# Mutations at an antibody interface with GroES

The target is the bacterial co-chaperonin GroES, which caps the GroEL protein-folding chamber. Its site combines a tyrosine-bearing loop with nearby acidic and hydrophobic residues.

Target sequence: MNLRPLHDRVIVKRLENETKTASGIVIPENAAEKPDQGEVLAVGPGKKNDKGEVIALNVKVGDRVLFGKYSGQTVKVHGDELLVMKEDDLFAVVEK

Starting antibody Fv: VH: QITLKESGPTLVKPTQTLTLTCTVSGFSLTGFEIHWIRQPPGKALEWLGVILFSGSTKYNAAFMSRLTITKDNSKNQVVLTMNNMDPVDTATYYCARLTLFDAALDYWGQGTLVTVSS VL: DIQMTQSPSSLSASVGDRVTITCKASQDIDDDLAWYQQKPGKAPKLLIYDASTRDTGVPDRFSGSGYGTDFTFTISSLQPEDIATYFCQQNDKLPMTFGQGTKLEIK

Computed backbone of the complex, before any changes:
Amino acid sequence: MNLRPLHDRVIVKRLENETKTASGIVIPENAAEKPDQGEVLAVGPGKKNDKGEVIALNVKVGDRVLFGKYSGQTVKVHGDELLVMKEDDLFAVVEK
Amino acid sequence: QITLKESGPTLVKPTQTLTLTCTVSGFSLTGFEIHWIRQPPGKALEWLGVILFSGSTKYNAAFMSRLTITKDNSKNQVVLTMNNMDPVDTATYYCARLTLFDAALDYWGQGTLVTVSS
Amino acid sequence: DIQMTQSPSSLSASVGDRVTITCKASQDIDDDLAWYQQKPGKAPKLLIYDASTRDTGVPDRFSGSGYGTDFTFTISSLQPEDIATYFCQQNDKLPMTFGQGTKLEIK
């Protein structure tokens, strides 16, 4: 990945809905239906507050995040479809 | 109880700016998206735009040069502004809430008819 | 933009009849389709989402099916209170787009 997000932006790769497991078994009905989730590939440096201090993001590279279906802007990079999002567009980080 | 209500003028002259306010109750605008949709008399519904829970907006390309959606989370209000109104913009205007993950408009306001005429 | 074509545009049926309305998308939208009921002078009411899932409180005589481009909405036994316009809506991509509606009348 060779995008560098600015300010409070993050680069997210949308997690694809799986129709088969590694064993080749088709996942049950609604397999084409997927939650809006993705993996954070890059994070911006943060945005400045009123005092000029840079406030870092609360997400990091490798985080799995949830977001709204219509959030972000889609871009293509090296044939991959990626999302450019603001941190504020993210609902949550999925914790283990 | 979840409600949405559109308010604003019912009569607007051509070239004027329309401002409609959607007032919501029973949920927080910080967690939900609000969509604006209109229905010209006797015609299909048309999607105008959305304001996301983050405050980011997306607009239908057909209207984006004339359309602004803003919100005030503390007042539970979403505001639609549409410039340069024309008689073809006569319609009932609705605000509607999107469900979190299924992208369905589960609660709609009652709608307000806006007539654009000389 | 994804075009939604609905058929028929109007329909007249008797109480107790089975009513079927179809909706065709101009491209594959998976199951990202909703059905709404709109009574005269009222806002639309969500009936079905994700092509086949009834919203809370919707009577079981209303059902939907389909995947991809071809979708069907059915009222299994028409009731007098079902007089309305019904329309589909795709929510796969913005702009959201709506079918032109089917006006349902009781004989």
């Amino acid at each position: 990945m060779n995008l560098r997000p600015l300010h409070d932006r993050v680069i997210v790769k949308r997690l694809e809905n799986e129709t088969k497991t590694a064993s080749g078994i088709v996942i049950p009905e609604n397999a084409a239906e997927k939650p809006d989730q993705g993996e954070v590939l890059a994070v911006g440096p943060g945005k400045k507050n009123d005092k000029g201090e840079v406030i870092a993001l609360n997400v990091k590279v490798g985080d799995r995040v949830l977001f709204g279906k219509y959030s972000g802007q889609t871009v293509k990079v090296h044939g991959d479809e990626l999302l450019v999002m603001k941190e504020d567009d993210l609902f949550a980080v999925v914790e283990k | 109880q979840i409600t949405l209500k559109e308010s604003g003028p019912t009569l607007v002259k051509p070239t004027q700016t329309l401002t409609l306010t959607c007032t919501v109750s029973g949920f927080s605008l910080t967690g939900f998206e609000i969509h604006w949709i209109r229905q010209p008399p006797g015609k299909a519904l048309e999607w105008l735009g959305v304001i996301l829970f983050s405050g980011s907006t997306k607009y239908n390309a057909a209207f984006m040069s004339r359309l602004t959606i803003t919100k005030d989370n503390s007042k539970n209000q979403v505001v639609l502004t549409m410039n340069n109104m024309d008689p073809v913009d006569t319609a009932t205007y609705y605000c509607a809430r999107l469900t979190l993950f299924d992208a369905a408009l589960d609660y709609w306001g009652q709608g307000t008819l806006v007539t654009v005429s000389s | 933009d994804i075009q939604m074509t609905q058929s028929p545009s109007s329909l007249s049926a008797s109480v107790g009849d089975r009513v079927t309305i179809t909706c065709k998308a101009s491209q594959d939208i998976d199951d990202d389709l909703a059905w709404y009921q709109q009574k005269p002078g009222k806002a639309p009411k969500l009936l079905i989402y994700d092509a086949s899932t009834r919203d809370t409180g919707v009577p079981d005589r209303f059902s939907g099916s389909g995947y991809g481009t071809d979708f069907t909405f059915t009222i299994s036994s028409l009731q007098p209170e079902d007089i309305a316009t019904y329309f589909c809506q795709q929510n796969d991509k913005l702009p959201m787009t709506f079918g032109q509606g089917t006006k349902l009348e009781i004989k």

All structures and mutation effects are inferred from computational predictions rather than measured. Antibody residues are marked HC (heavy chain) or LC (light chain) and numbered sequentially along each chain; unmarked residues belong to GroES.

Initially, HC His35, HC Leu52, HC Leu98, LC Leu94 and LC Met96 surround Tyr70, while HC Ser54 and HC Ser56 hydrogen-bond to Asp89. Each round modifies the incumbent, the best design so far.

## Round 1: HC leucine 52 to phenylalanine, HC phenylalanine 101 to leucine, LC lysine 93 to glutamate

Predicted affinity following these mutations decreases relative to the starting design, which stays. Beforehand, HC Leu52 touches Tyr70 and Ser71, HC Phe101 touches Phe91, and LC Lys93 has no stable partner. The variant cannot be placed reliably, so contacts offer no explanation.

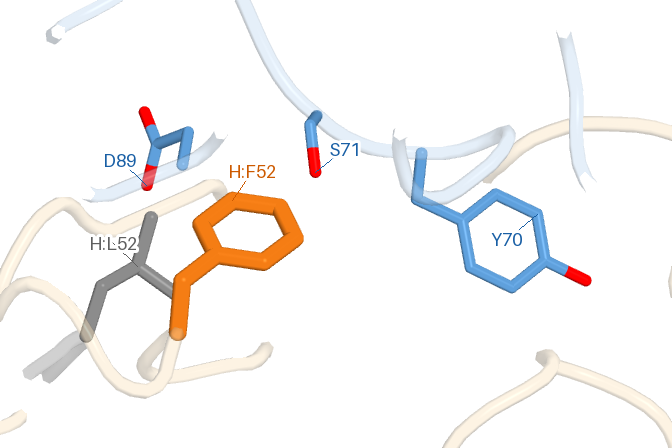
HC leucine 52 to phenylalanine near Tyr70, Ser71 and Asp89, with the old side chain gray, the new orange and target residues blue. These views use one predicted model apiece and draw its polar contacts as dashes; the text counts only contacts that most of the models share.

## Round 2: HC lysine 58 to arginine, HC leucine 98 to glycine, LC asparagine 91 to aspartate

If these mutations are made, the antibody is predicted to bind about equally well, and the incumbent stays. HC Arg58 preserves hydrogen bonds to the Tyr70 and Gly72 backbone. LC Asp91 adds a salt bridge to Lys69, possibly offsetting lost packing, including that of HC Leu98 and HC His35 against Tyr70.

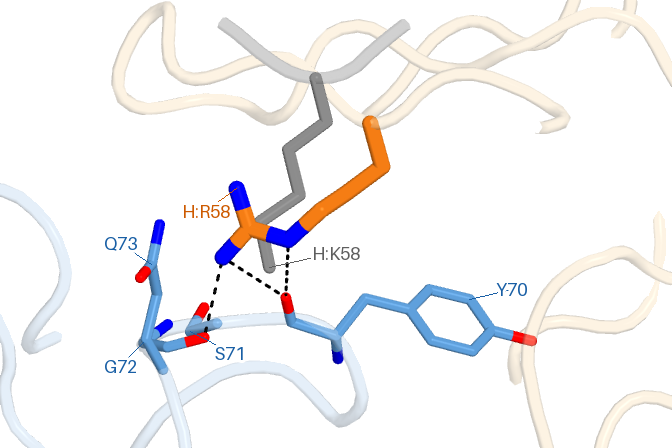
HC lysine 58 to arginine near Tyr70 and Gly72.

## Round 3: HC leucine 52 to phenylalanine

Introduced alone, this mutation is a predicted setback for binding and is dropped. Leucine rests against Tyr70 and Ser71, whereas the variant has no dependable pose. The larger ring may fit poorly in these surroundings.

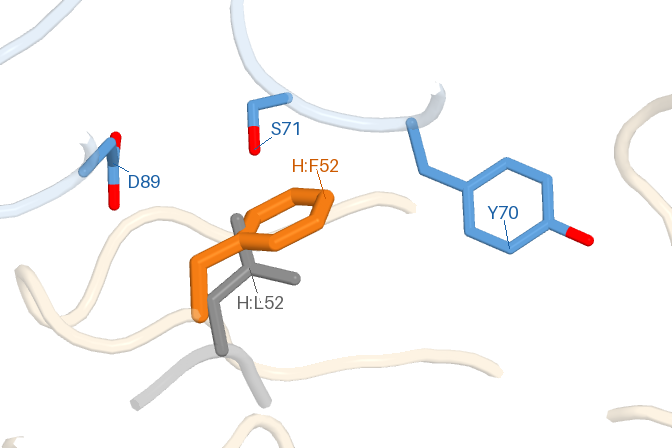
HC leucine 52 to phenylalanine near Tyr70, Ser71 and Asp89.

## Round 4: HC phenylalanine 53 to leucine, LC threonine 53 to isoleucine, LC asparagine 91 to lysine

Edited this way, the antibody is expected to bind more strongly and becomes the incumbent. HC Leu53 still touches Phe91, and both it and HC Ser54 gain backbone hydrogen bonds to Asp89, suggesting that a smaller side chain lets the loop settle. LC Ile53 gains nonpolar contact with Ala32. LC Lys91 keeps the backbone bond to Tyr70 but loses that to Lys69. No single mutation can be credited.

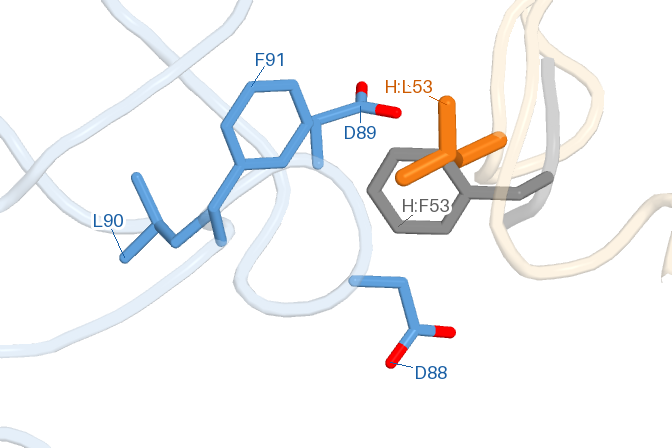
HC phenylalanine 53 to leucine near Asp89 and Phe91.

## Round 5: HC serine 56 to aspartate, HC phenylalanine 101 to leucine, HC alanine 103 to serine

These mutations bring essentially no change in predicted binding and are not kept. HC Asp56 forms a salt bridge with Lys86 but approaches the like-charged Asp89, so the effects may cancel. HC Leu101 retains Pro35 but loses Phe91, and HC Ser103 only grazes Lys69, against which alanine packs.

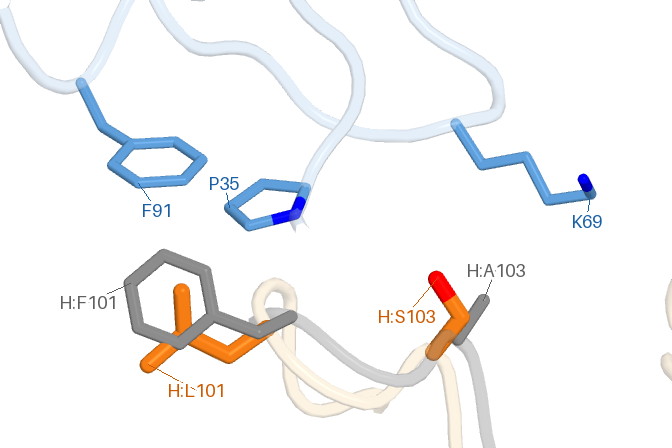
HC phenylalanine 101 to leucine and HC alanine 103 to serine near Pro35, Lys69 and Phe91.

## Round 6: HC leucine 52 to asparagine, HC serine 54 to valine, LC isoleucine 53 to tyrosine

The net result is much poorer predicted binding, and the incumbent stands. In the incumbent, HC Leu52 touches Asp89, HC Ser54 hydrogen-bonds to it, and LC Ile53 meets Ala32. Valine lacks serine's hydroxyl, a plausible cost, but the variant's placement is too uncertain to tell.

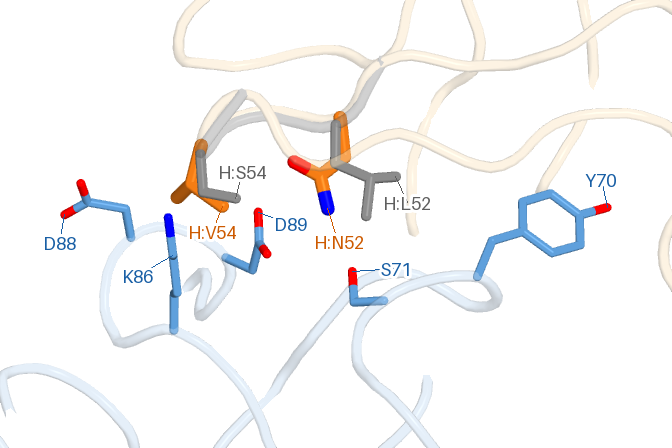
HC serine 54 to valine and HC leucine 52 to asparagine, overlaid on the earlier pose near Tyr70 and Asp89.

## Round 7: HC serine 54 to asparagine, LC aspartate 31 to glutamate, LC isoleucine 53 to valine

Computed affinity following these mutations decreases, leaving the incumbent in place. HC Asn54 hydrogen-bonds to Asp88 and Asp89, but the pose shifts and the backbone bonds from HC positions 53 and 54 to Asp89 disappear. LC Val53 loses Ala32, while LC Glu31 only brushes Lys20. The lost backbone bonds may outweigh the new contacts.

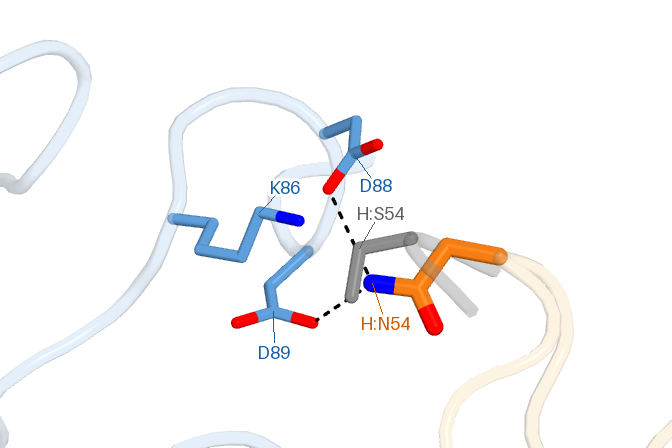
HC serine 54 to asparagine near Lys86, Asp88 and Asp89.

## Round 8: HC leucine 52 to asparagine

If this mutation is made alone, the antibody is predicted to bind far worse, so leucine stays. Leucine lies against Asp89, whereas asparagine yields no reliable pose. The position probably needs hydrophobic bulk, and this mutation could by itself account for round 6.

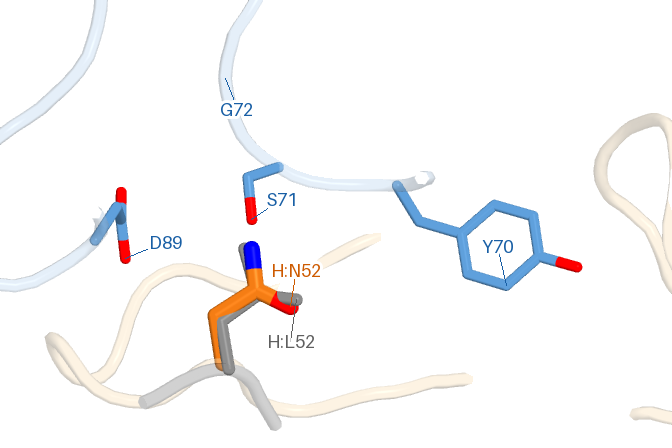
HC leucine 52 to asparagine near Tyr70, Ser71 and Asp89.

## Round 9: HC threonine 99 to aspartate, HC alanine 104 to threonine

Introduced together, these mutations are a predicted improvement for binding and are carried forward. Neither position steadily contacts GroES before or after, although HC Leu53 moves its packing from Phe91 to Asp89. The contacts do not explain the gain; an indirect effect on loop shape is possible.

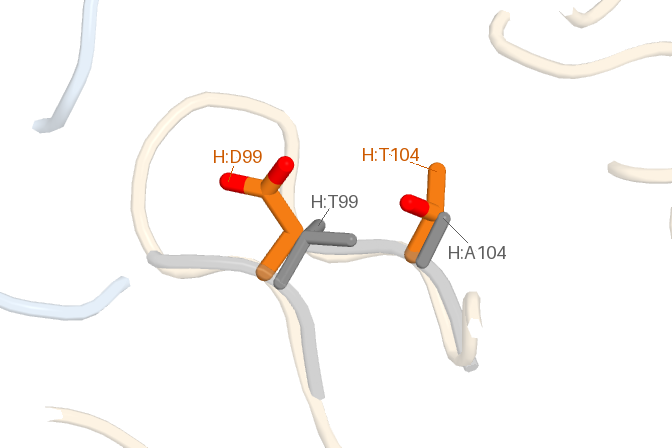
HC threonine 99 to aspartate and HC alanine 104 to threonine, with no target residue close enough to draw.

## Round 10: HC leucine 52 to phenylalanine

With this mutation, the current incumbent is expected to bind more strongly, and the variant replaces it. Leucine touches Asp89, whereas phenylalanine reaches Tyr70 and Ser71, plausibly adding aromatic packing. The same mutation is unfavorable in round 3, so its value depends on the intervening changes, perhaps the smaller neighbor HC Leu53.

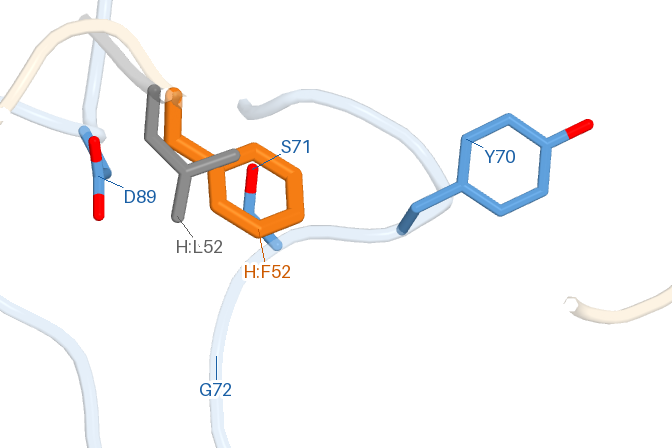
HC leucine 52 to phenylalanine near Tyr70, Ser71 and Asp89.

## Round 11: HC phenylalanine 52 to arginine, HC alanine 103 to valine

This pair gives a far worse predicted binder and is discarded. HC Arg52 replaces packing against Tyr70 with a hydrogen bond to its backbone, and HC Val103 adds Tyr70 contact. The pose shifts, and HC Lys58 loses its bonds to Tyr70 and Gly72. A new salt bridge between LC Asp32 and Lys34 apparently cannot compensate.

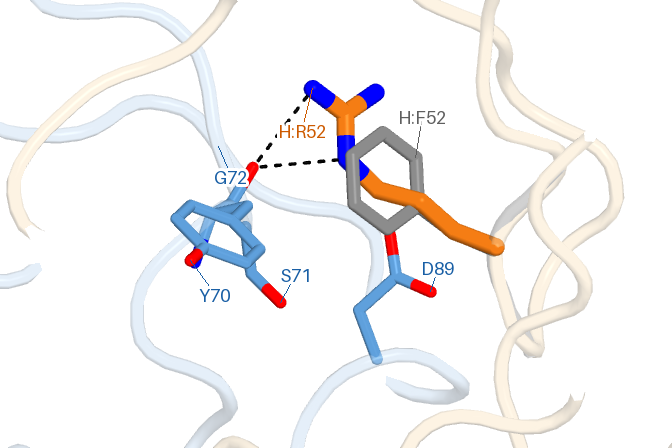
HC phenylalanine 52 to arginine near Tyr70, Ser71 and Asp89.

## Round 12: HC leucine 53 to phenylalanine, LC leucine 94 to glycine

Overall, predicted binding is much poorer, and both leucines stay. In the incumbent, the HC Leu53 backbone bonds to Asp89 and LC Leu94 flanks Tyr70; the variant has no trustworthy pose. Glycine removes a packing side chain, and adjacent phenylalanines may crowd the HC loop, as suspected in round 3.

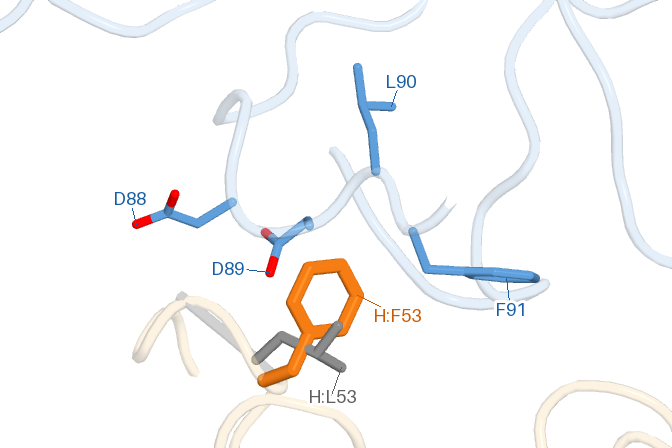
HC leucine 53 to phenylalanine, overlaid on the earlier pose near Asp89 and Phe91.

## Round 13: HC leucine 98 to valine, HC leucine 100 to aspartate

Modelled affinity following these mutations decreases relative to the incumbent, which is retained. The shorter HC Val98 no longer reaches Tyr70. HC Asp100 still touches Phe91, but a carboxylate probably suits that ring less than leucine does. HC Phe101 also loses Phe91.

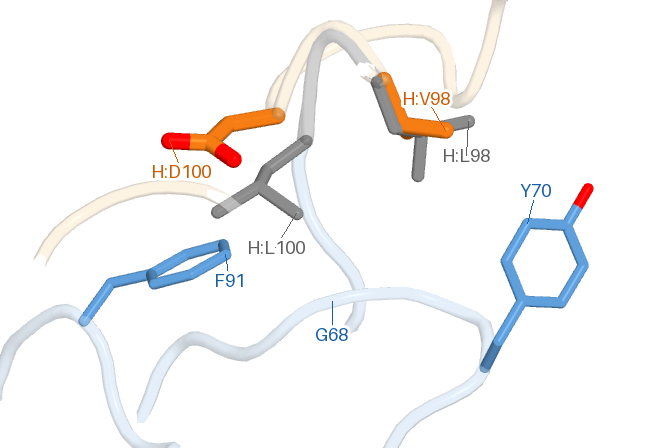
HC leucine 100 to aspartate and HC leucine 98 to valine near Tyr70 and Phe91.

## Round 14: HC phenylalanine 101 to valine, LC aspartate 32 to glutamate

If both mutations are made, the antibody is predicted to bind about equally well, and neither is adopted. HC Val101 keeps Pro35 and trades Glu33 and Phe91 for Lys34. LC Glu32 preserves the Lys69 salt bridge, suggesting that either acid serves.

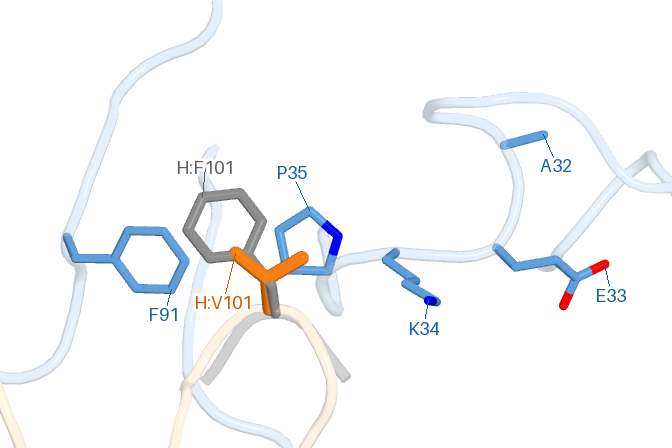
HC phenylalanine 101 to valine near Glu33, Lys34, Pro35 and Phe91.

## Round 15: HC leucine 98 to glycine, HC leucine 100 to proline, LC isoleucine 53 to lysine

Introduced together, these mutations are a large predicted setback and are dropped. HC Gly98 loses Tyr70, HC Pro100 keeps Phe91, and LC position 53 has no stable partner either way. HC Ala103 moves from Lys69 to Tyr70. Because HC Gly98 is tolerated in round 2, loop distortion by proline is plausible, though untested alone.

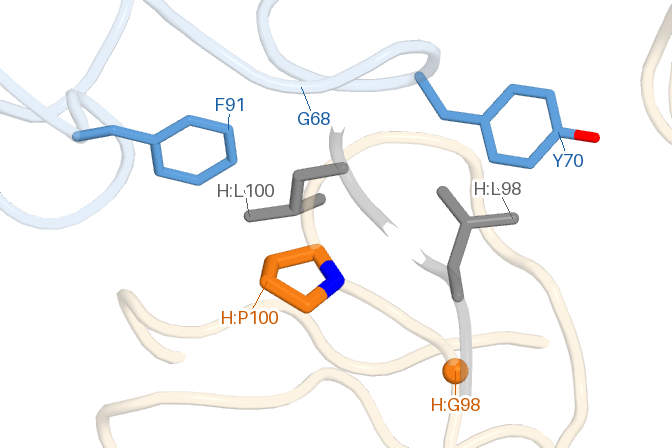
HC leucine 100 to proline and HC leucine 98 to glycine near Tyr70 and Phe91.

## Round 16: HC serine 54 to glutamate, LC aspartate 30 to glutamate, LC leucine 94 to tyrosine

So edited, the antibody is expected to bind far less strongly, and the incumbent stays. Beforehand, HC Ser54 bonds to Asp89, LC Asp30 skims Lys20, and LC Leu94 touches Tyr70. The variant cannot be positioned with confidence, so repulsion of HC Glu54 by Asp88 and Asp89, or crowding at Tyr70, remains conjecture.

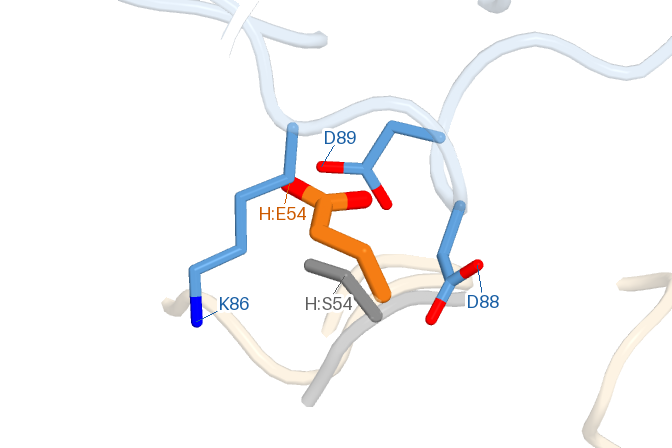
HC serine 54 to glutamate, overlaid on the earlier pose near Lys86, Asp88 and Asp89.

## Final design and site preferences

The best design comes from round 10 and is predicted to bind far better than the start, with a confidently modelled interface. It carries HC Phe52, HC Leu53, HC Asp99, HC Thr104, LC Ile53 and LC Lys91.

Final sequence: VH: QITLKESGPTLVKPTQTLTLTCTVSGFSLTGFEIHWIRQPPGKALEWLGVIFLSGSTKYNAAFMSRLTITKDNSKNQVVLTMNNMDPVDTATYYCARLDLFDATLDYWGQGTLVTVSS VL: DIQMTQSPSSLSASVGDRVTITCKASQDIDDDLAWYQQKPGKAPKLLIYDASIRDTGVPDRFSGSGYGTDFTFTISSLQPEDIATYFCQQKDKLPMTFGQGTKLEIK

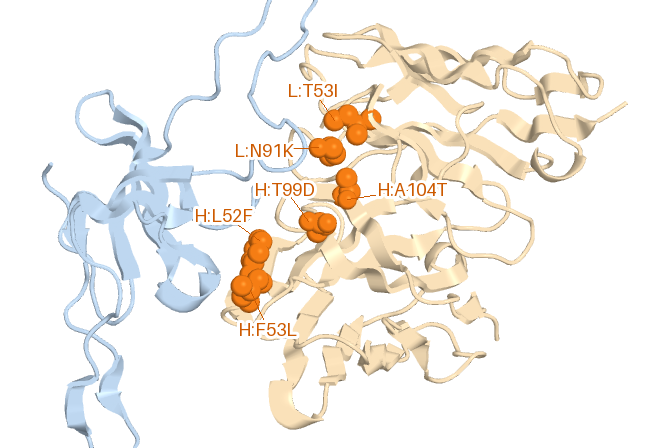
The final complex, with GroES pale blue, the antibody pale orange and mutated side chains as orange spheres.

The predictions favor a largely hydrophobic enclosure for Tyr70, built from HC His35, HC Phe52, HC Leu98, LC Leu94 and LC Met96. The ring at HC position 52 is favored only in a background that includes HC Leu53. Around this core, they favor a basic side chain at HC position 58 for the target backbone, an acid at LC position 32 for Lys69, and nonpolar HC Leu100 against Phe91. Asp89 is best served by backbone hydrogen bonds and the small hydroxyl side chains of HC Ser54 and HC Ser56. HC position 101 appears to tolerate smaller hydrophobic residues.

The predictions disfavor asparagine at HC position 52. On evidence from combined mutations, they also disfavor arginine there, larger residues at HC position 54, aspartate or proline at HC position 100, and glycine or tyrosine at LC position 94.